The starting design was a 92-residue helical minibinder that laid its third and fourth helices against a helical face of the target, a lysozyme inhibitor LprI family protein from Xanthomonadales. All structures here are models, and all binding outcomes are predictions drawn from them rather than measurements.

Target: MDTAIGDTEIEECASQDLSRADSALDLTYKATLATLDKMTSDGDKGAAEAKEQLIAAQRKWDDFRKSDCDVVFYLNVEGSIRIPETMKCMANHADHRRQQLQHLFD

Starting binder: MLEEFEKKMKKIVEAAENGEISKEEAEKLAEEEVKKFVKKVKDGGYSPDEKEEAKNAALEVLFLLLFSGPPDLRPFHHAVLQFAFRELKKLN

From helix 3, the binder's Phe63 and Phe67 covered a mostly hydrophobic target patch formed by Leu18, Phe73, Thr86, Met87 and Met90. Helix 4 ran along the target's stretch from Thr8 to Asp22. Binder Glu60, Arg74 and Lys89 formed salt bridges with target Arg82, Asp62 and Glu12, respectively. Each variant below was compared with its parent, the best design at that point.

P71H replaced a helix 4 proline that rested against the target's Asp62. Predicted binding was essentially unchanged, and the parent was kept. Histidine leaned on the same aspartate, apparently adding nothing that proline lacked.

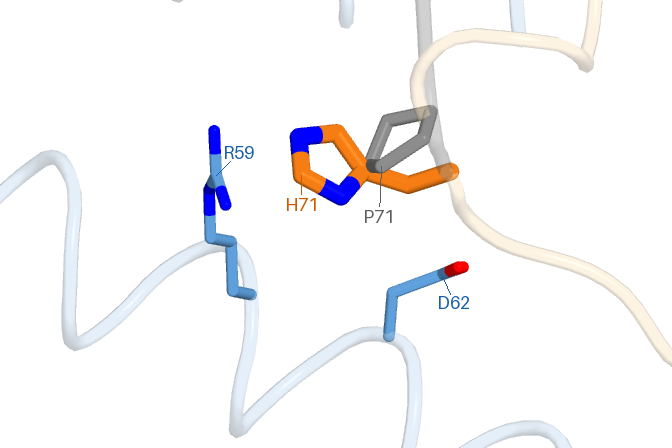
P71H near target Arg59 and Asp62, with the old side chain gray, the new one orange and target residues blue. Dashes in these pictures mark polar contacts in a single prediction; the description keeps to bonds found in a majority of the models.

Q82F put an aromatic ring in place of a helix 4 glutamine that hydrogen-bonded to target Ser15. This was predicted to destabilize the complex. The variant could not be placed reliably on the target, but a large nonpolar ring may be a poor match for this polar spot.

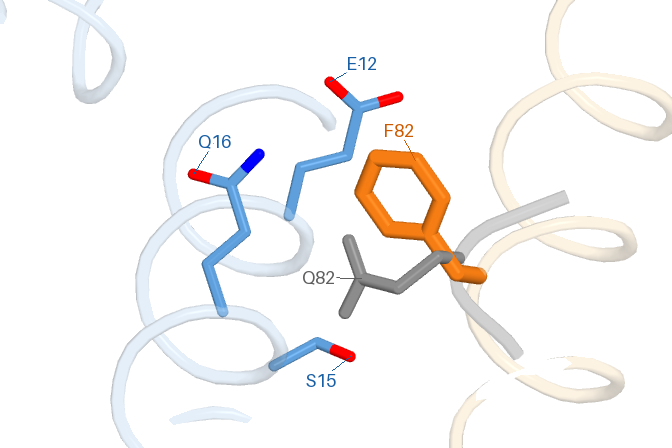
Q82F beside target Glu12, Ser15 and Gln16.

H78R changed the helix 4 histidine that sat against target Leu18 and Ser19 and hydrogen-bonded to Asp22. Predicted binding was weaker, and the modeled pose was uncertain. Arginine can pair with aspartate in principle, but its long, flexible chain may not reproduce the fit of a compact ring.

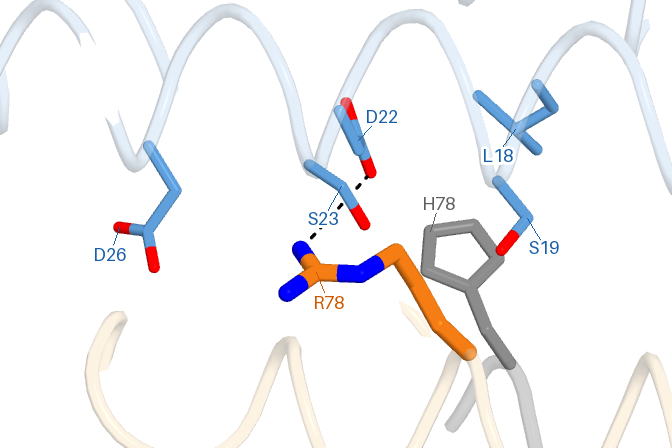
H78R with target Leu18, Ser19, Asp22, Ser23 and Asp26.

F67M exchanged the helix 3 ring that contacted target Leu18 and Met90 for a flexible thioether. Predicted binding became stronger, making this variant the new parent. Met67 lay against the target's Thr86 and Met90, and binder Glu60 gained contact with target Ile83. The slimmer side chain probably let helix 3 settle more comfortably.

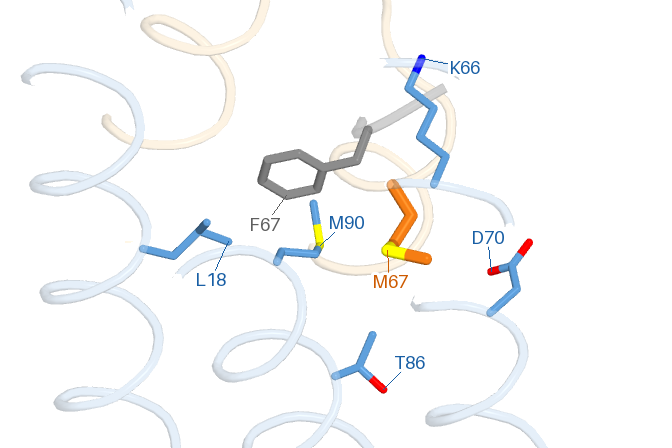
F67M among target Leu18, Lys66, Asp70, Thr86 and Met90.

Q82H swapped the glutamine bonded to target Ser15 for histidine. Binding was predicted to be weaker. His82 only grazed target Glu12 and Gln16. Binder Lys55 gained a hydrogen bond to target Thr8, but the new Glu60 and Met67 contacts with target Ile83 and Thr86 disappeared. As with phenylalanine, a ring here may have disturbed the binder's seating.

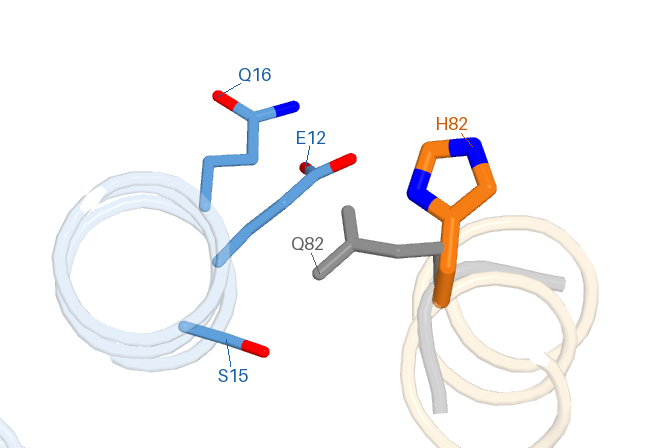
Q82H next to target Glu12, Ser15 and Gln16.

H78S shortened the histidine that touched target Leu18, Ser19 and Asp22. The substitution was predicted to destabilize the complex greatly, and no dependable pose emerged. Serine is probably too small to cover the leucine while also reaching the aspartate.

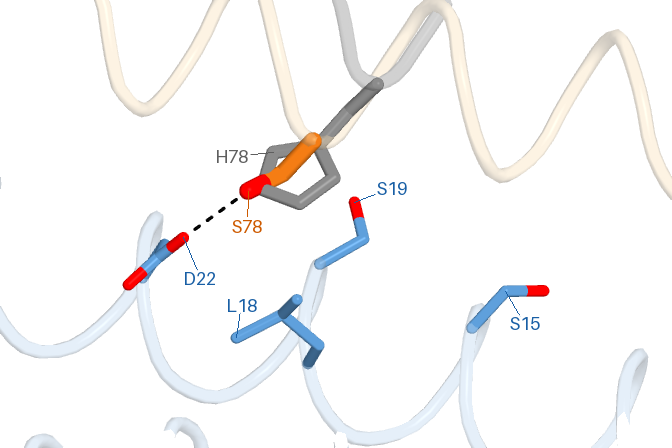
H78S facing target Ser15, Leu18, Ser19 and Asp22.

K89H, near the end of helix 4, replaced the lysine paired with target Glu12. Predicted binding weakened. His89 hydrogen-bonded to target Thr8 and Glu11, and contacts shifted elsewhere, with binder Met67 leaving target Thr86. A mostly neutral histidine likely could not make up for a salt bridge on this acidic surface.

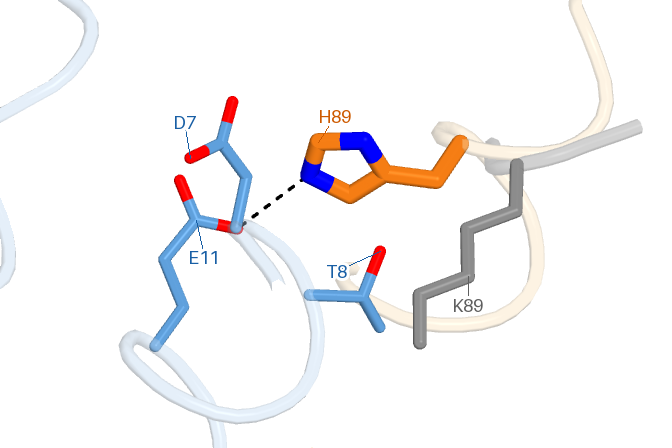
K89H near target Asp7, Thr8 and Glu11, with the old binder laid onto the new pose.

L81S altered a helix 4 leucine that, in this parent, only brushed target Ser15 and Met87. The variant was predicted to bind more weakly, and its placement was uncertain. Such light contacts do not readily explain the loss, though serine may have supported the helix less well or left a hydrophobic gap.

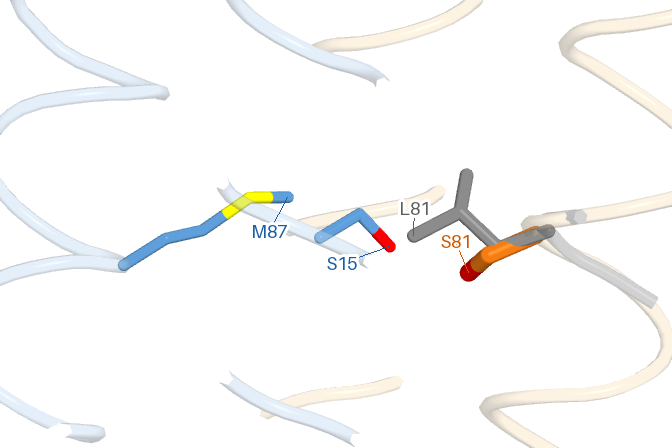
L81S with target Ser15 and Met87.

L66Y enlarged a helix 3 leucine that made only glancing contact with target Leu18. Predicted binding was much stronger, and the substitution joined F67M in the parent. Tyr66 packed against target Leu18 and Met90 and hydrogen-bonded to Asp22, while contact with target Phe73 passed from binder Phe63 to Glu60. Tyrosine likely suited this boundary because its ring could cover nonpolar surface while its hydroxyl reached the neighboring carboxylate.

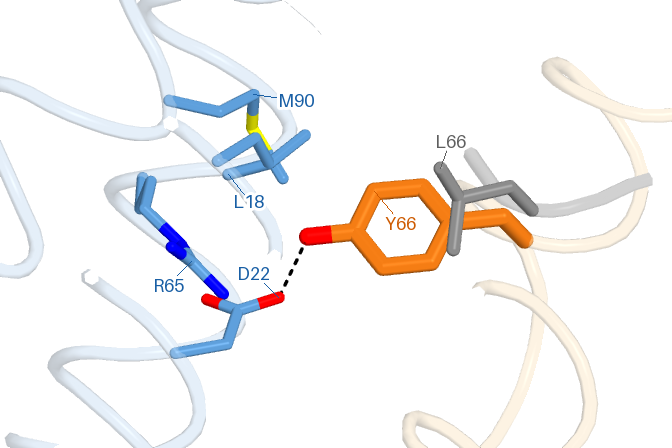
L66Y amid target Leu18, Asp22, Arg65 and Met90.

F63Y added a hydroxyl to the helix 3 ring now resting on target Ile83, Thr86 and Met87. The change was predicted to destabilize the complex. Tyr63 touched the same three residues, so the contacts alone do not explain it. Possibly the hydroxyl added unwanted bulk and polarity in a hydrophobic site.

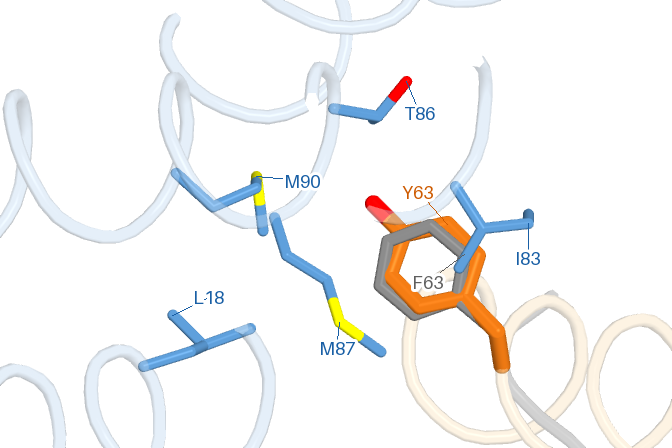
F63Y against target Leu18, Ile83, Thr86, Met87 and Met90.

E52K reversed the charge of a helix 3 glutamate that had no consistent target contact in this parent. Predicted binding stayed about level, so Glu52 remained. Lys52 did form a salt bridge with target Asp7, but an ion pair at an exposed edge often gains little over contact with water.

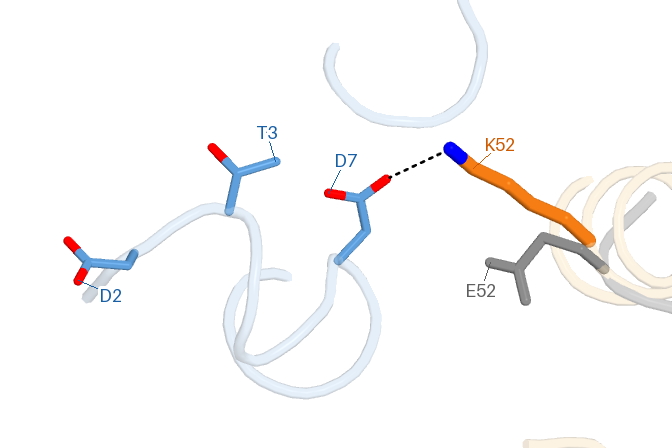
E52K near target Asp2, Thr3 and Asp7.

F63R put a charged side chain where phenylalanine met target Ile83, Thr86 and Met87. Far weaker binding was predicted, with no trustworthy pose. Burying a guanidinium group in this largely nonpolar patch would probably carry a heavy desolvation cost.

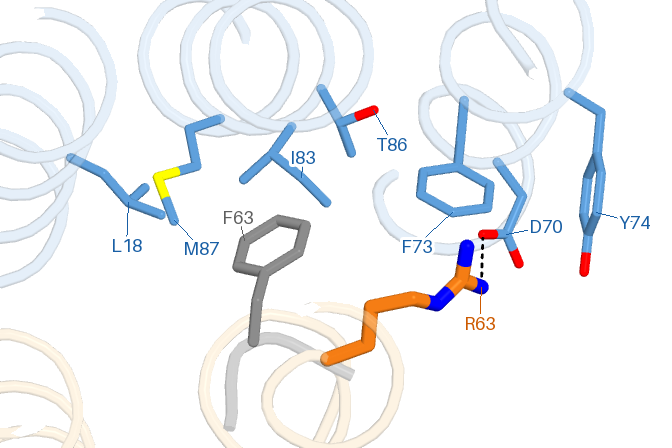
F63R with target Leu18, Asp70, Phe73, Tyr74, Ile83, Thr86 and Met87.

Q82N removed one methylene from the glutamine bonded to target Ser15. There was no appreciable change in predicted binding, and the parent stood. Asn82 lost the hydrogen bond and merely skimmed target Glu12 and Gln16. That suggests the bond was dispensable, and that the earlier substitutions here suffered from their rings.

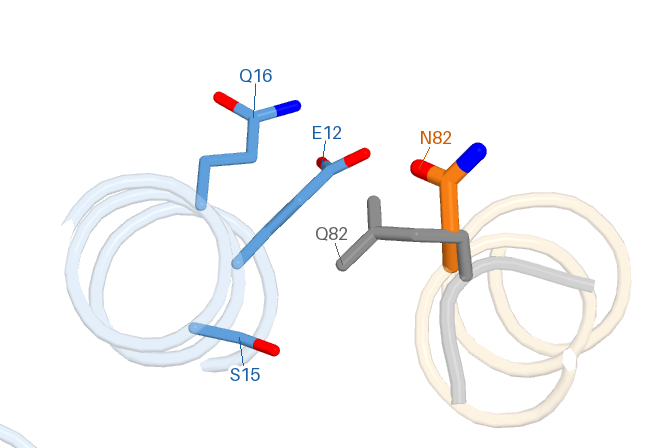
Q82N alongside target Glu12, Ser15 and Gln16.

F63L made the side chain on target Ile83, Thr86 and Met87 smaller and aliphatic. It was predicted to stabilize the complex and was carried forward. Leu63 contacted target Phe73, Thr86 and Met87. Binder Lys55 gained a salt bridge to target Glu11, while binder Leu59 and Glu60 packed against target Ile83 and Arg82, respectively. Less bulk, still nonpolar, seems to have let more of helix 3 reach the surface.

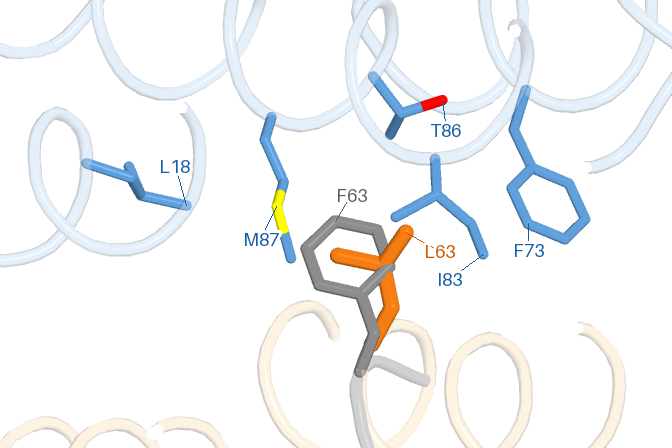
F63L among target Leu18, Phe73, Ile83, Thr86 and Met87.

L63I replaced that leucine, seated on target Phe73, Thr86 and Met87, with its isomer. Predicted binding was weaker. Ile63 kept target Met87 and picked up Ile83, but lost Phe73 and Thr86. With size and hydrophobicity nearly identical, branching closer to the backbone was the likely problem.

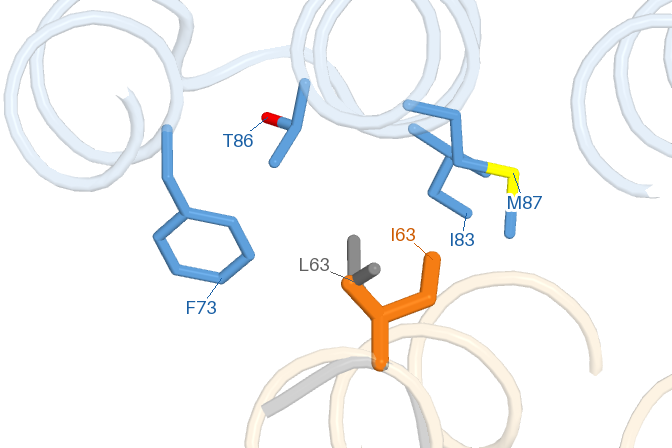
L63I with target Phe73, Ile83, Thr86 and Met87.

H78E introduced an acid where histidine contacted target Leu18 and Ser19 and bonded to Asp22. Predicted binding fell sharply. Glu78 retained only the Ser19 contact, probably because it could not donate a hydrogen bond to the aspartate and was repelled by it.

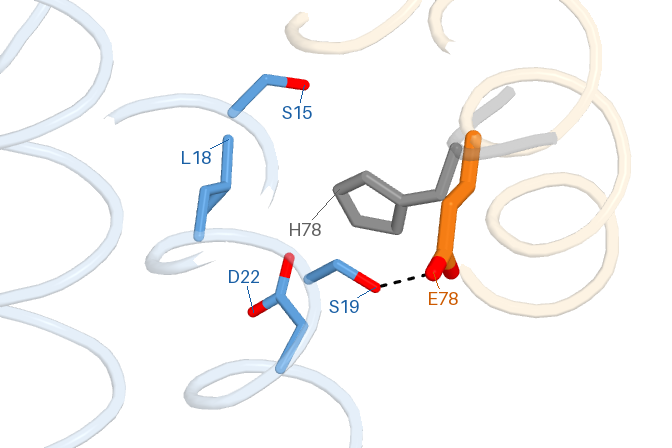
H78E opposite target Ser15, Leu18, Ser19 and Asp22.

H78L placed a nonpolar side chain at the same site, on target Leu18, Ser19 and Asp22. The complex was predicted to be strongly destabilized. Leu78 touched all three but made no hydrogen bond, and binder Lys55 lost its salt bridge to target Glu11. Packing alone seemed insufficient, since histidine combined it with a well-placed donor as no replacement appeared to.

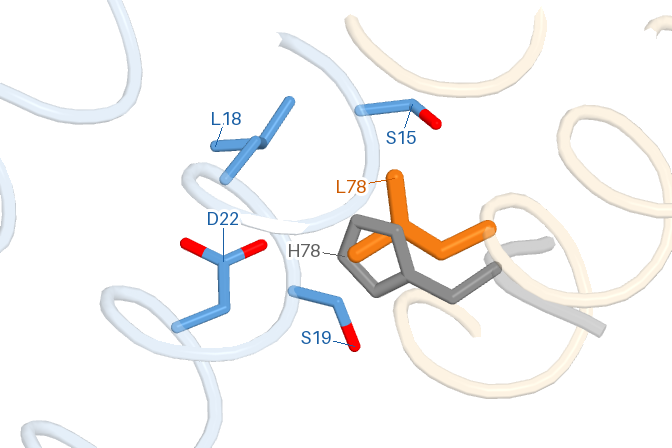
H78L beside target Ser15, Leu18, Ser19 and Asp22.

F85H changed the helix 4 ring lying across target Glu11, Glu12 and Ser15. Weaker binding was predicted. His85 kept the two glutamates but no longer reached the serine. The larger, more hydrophobic ring probably covered this stretch of helix better, despite the charges nearby.

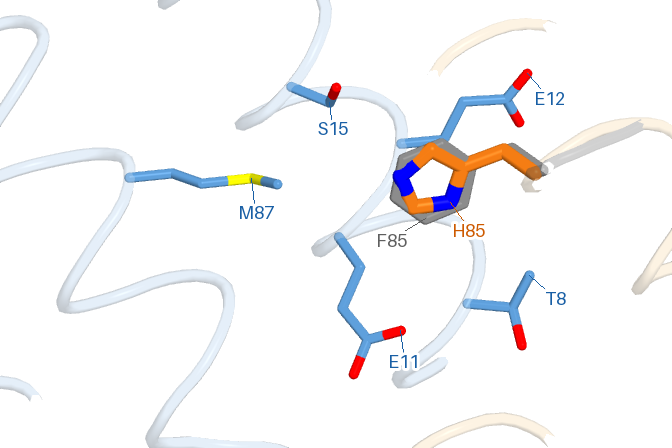
F85H with target Thr8, Glu11, Glu12, Ser15 and Met87.

The best design overall carried F63L, L66Y and F67M, all on helix 3. Its interface was modeled with confidence, and its predicted binding was much stronger than that of the start.

Final binder: MLEEFEKKMKKIVEAAENGEISKEEAEKLAEEEVKKFVKKVKDGGYSPDEKEEAKNAALEVLLLLYMSGPPDLRPFHHAVLQFAFRELKKLN

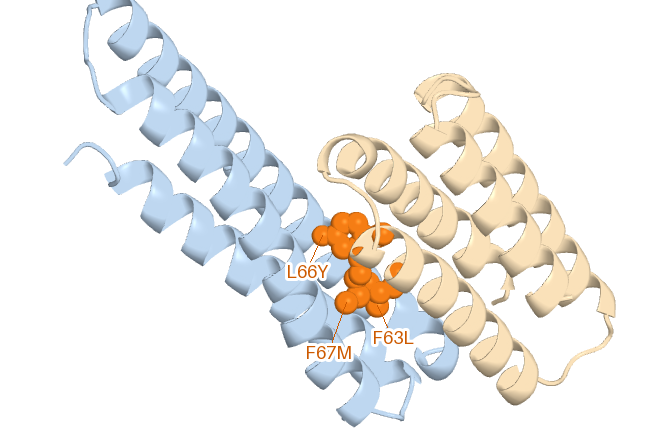
The final complex, with the target pale blue, the binder pale orange and the side chains that differ from the start as orange spheres.

For this target, the predictions favor moderately sized nonpolar side chains over its hydrophobic patch: leucine at binder position 63 against target Phe73, Thr86 and Met87, and methionine at 67 against Thr86 and Met90. Around target Leu18 and Asp22, they favor rings that both pack and hydrogen-bond, namely binder Tyr66 and His78. Along helix 4, they support keeping Leu81, a broad hydrophobic ring at 85, and a positive charge at 89 facing target Glu12. Binder positions 52 and 71 tolerated the substitutions tried, and 82 accepted either amide. They argue against charge, extra bulk or beta-branching at 63, rings at 82, and giving up the histidine at 78.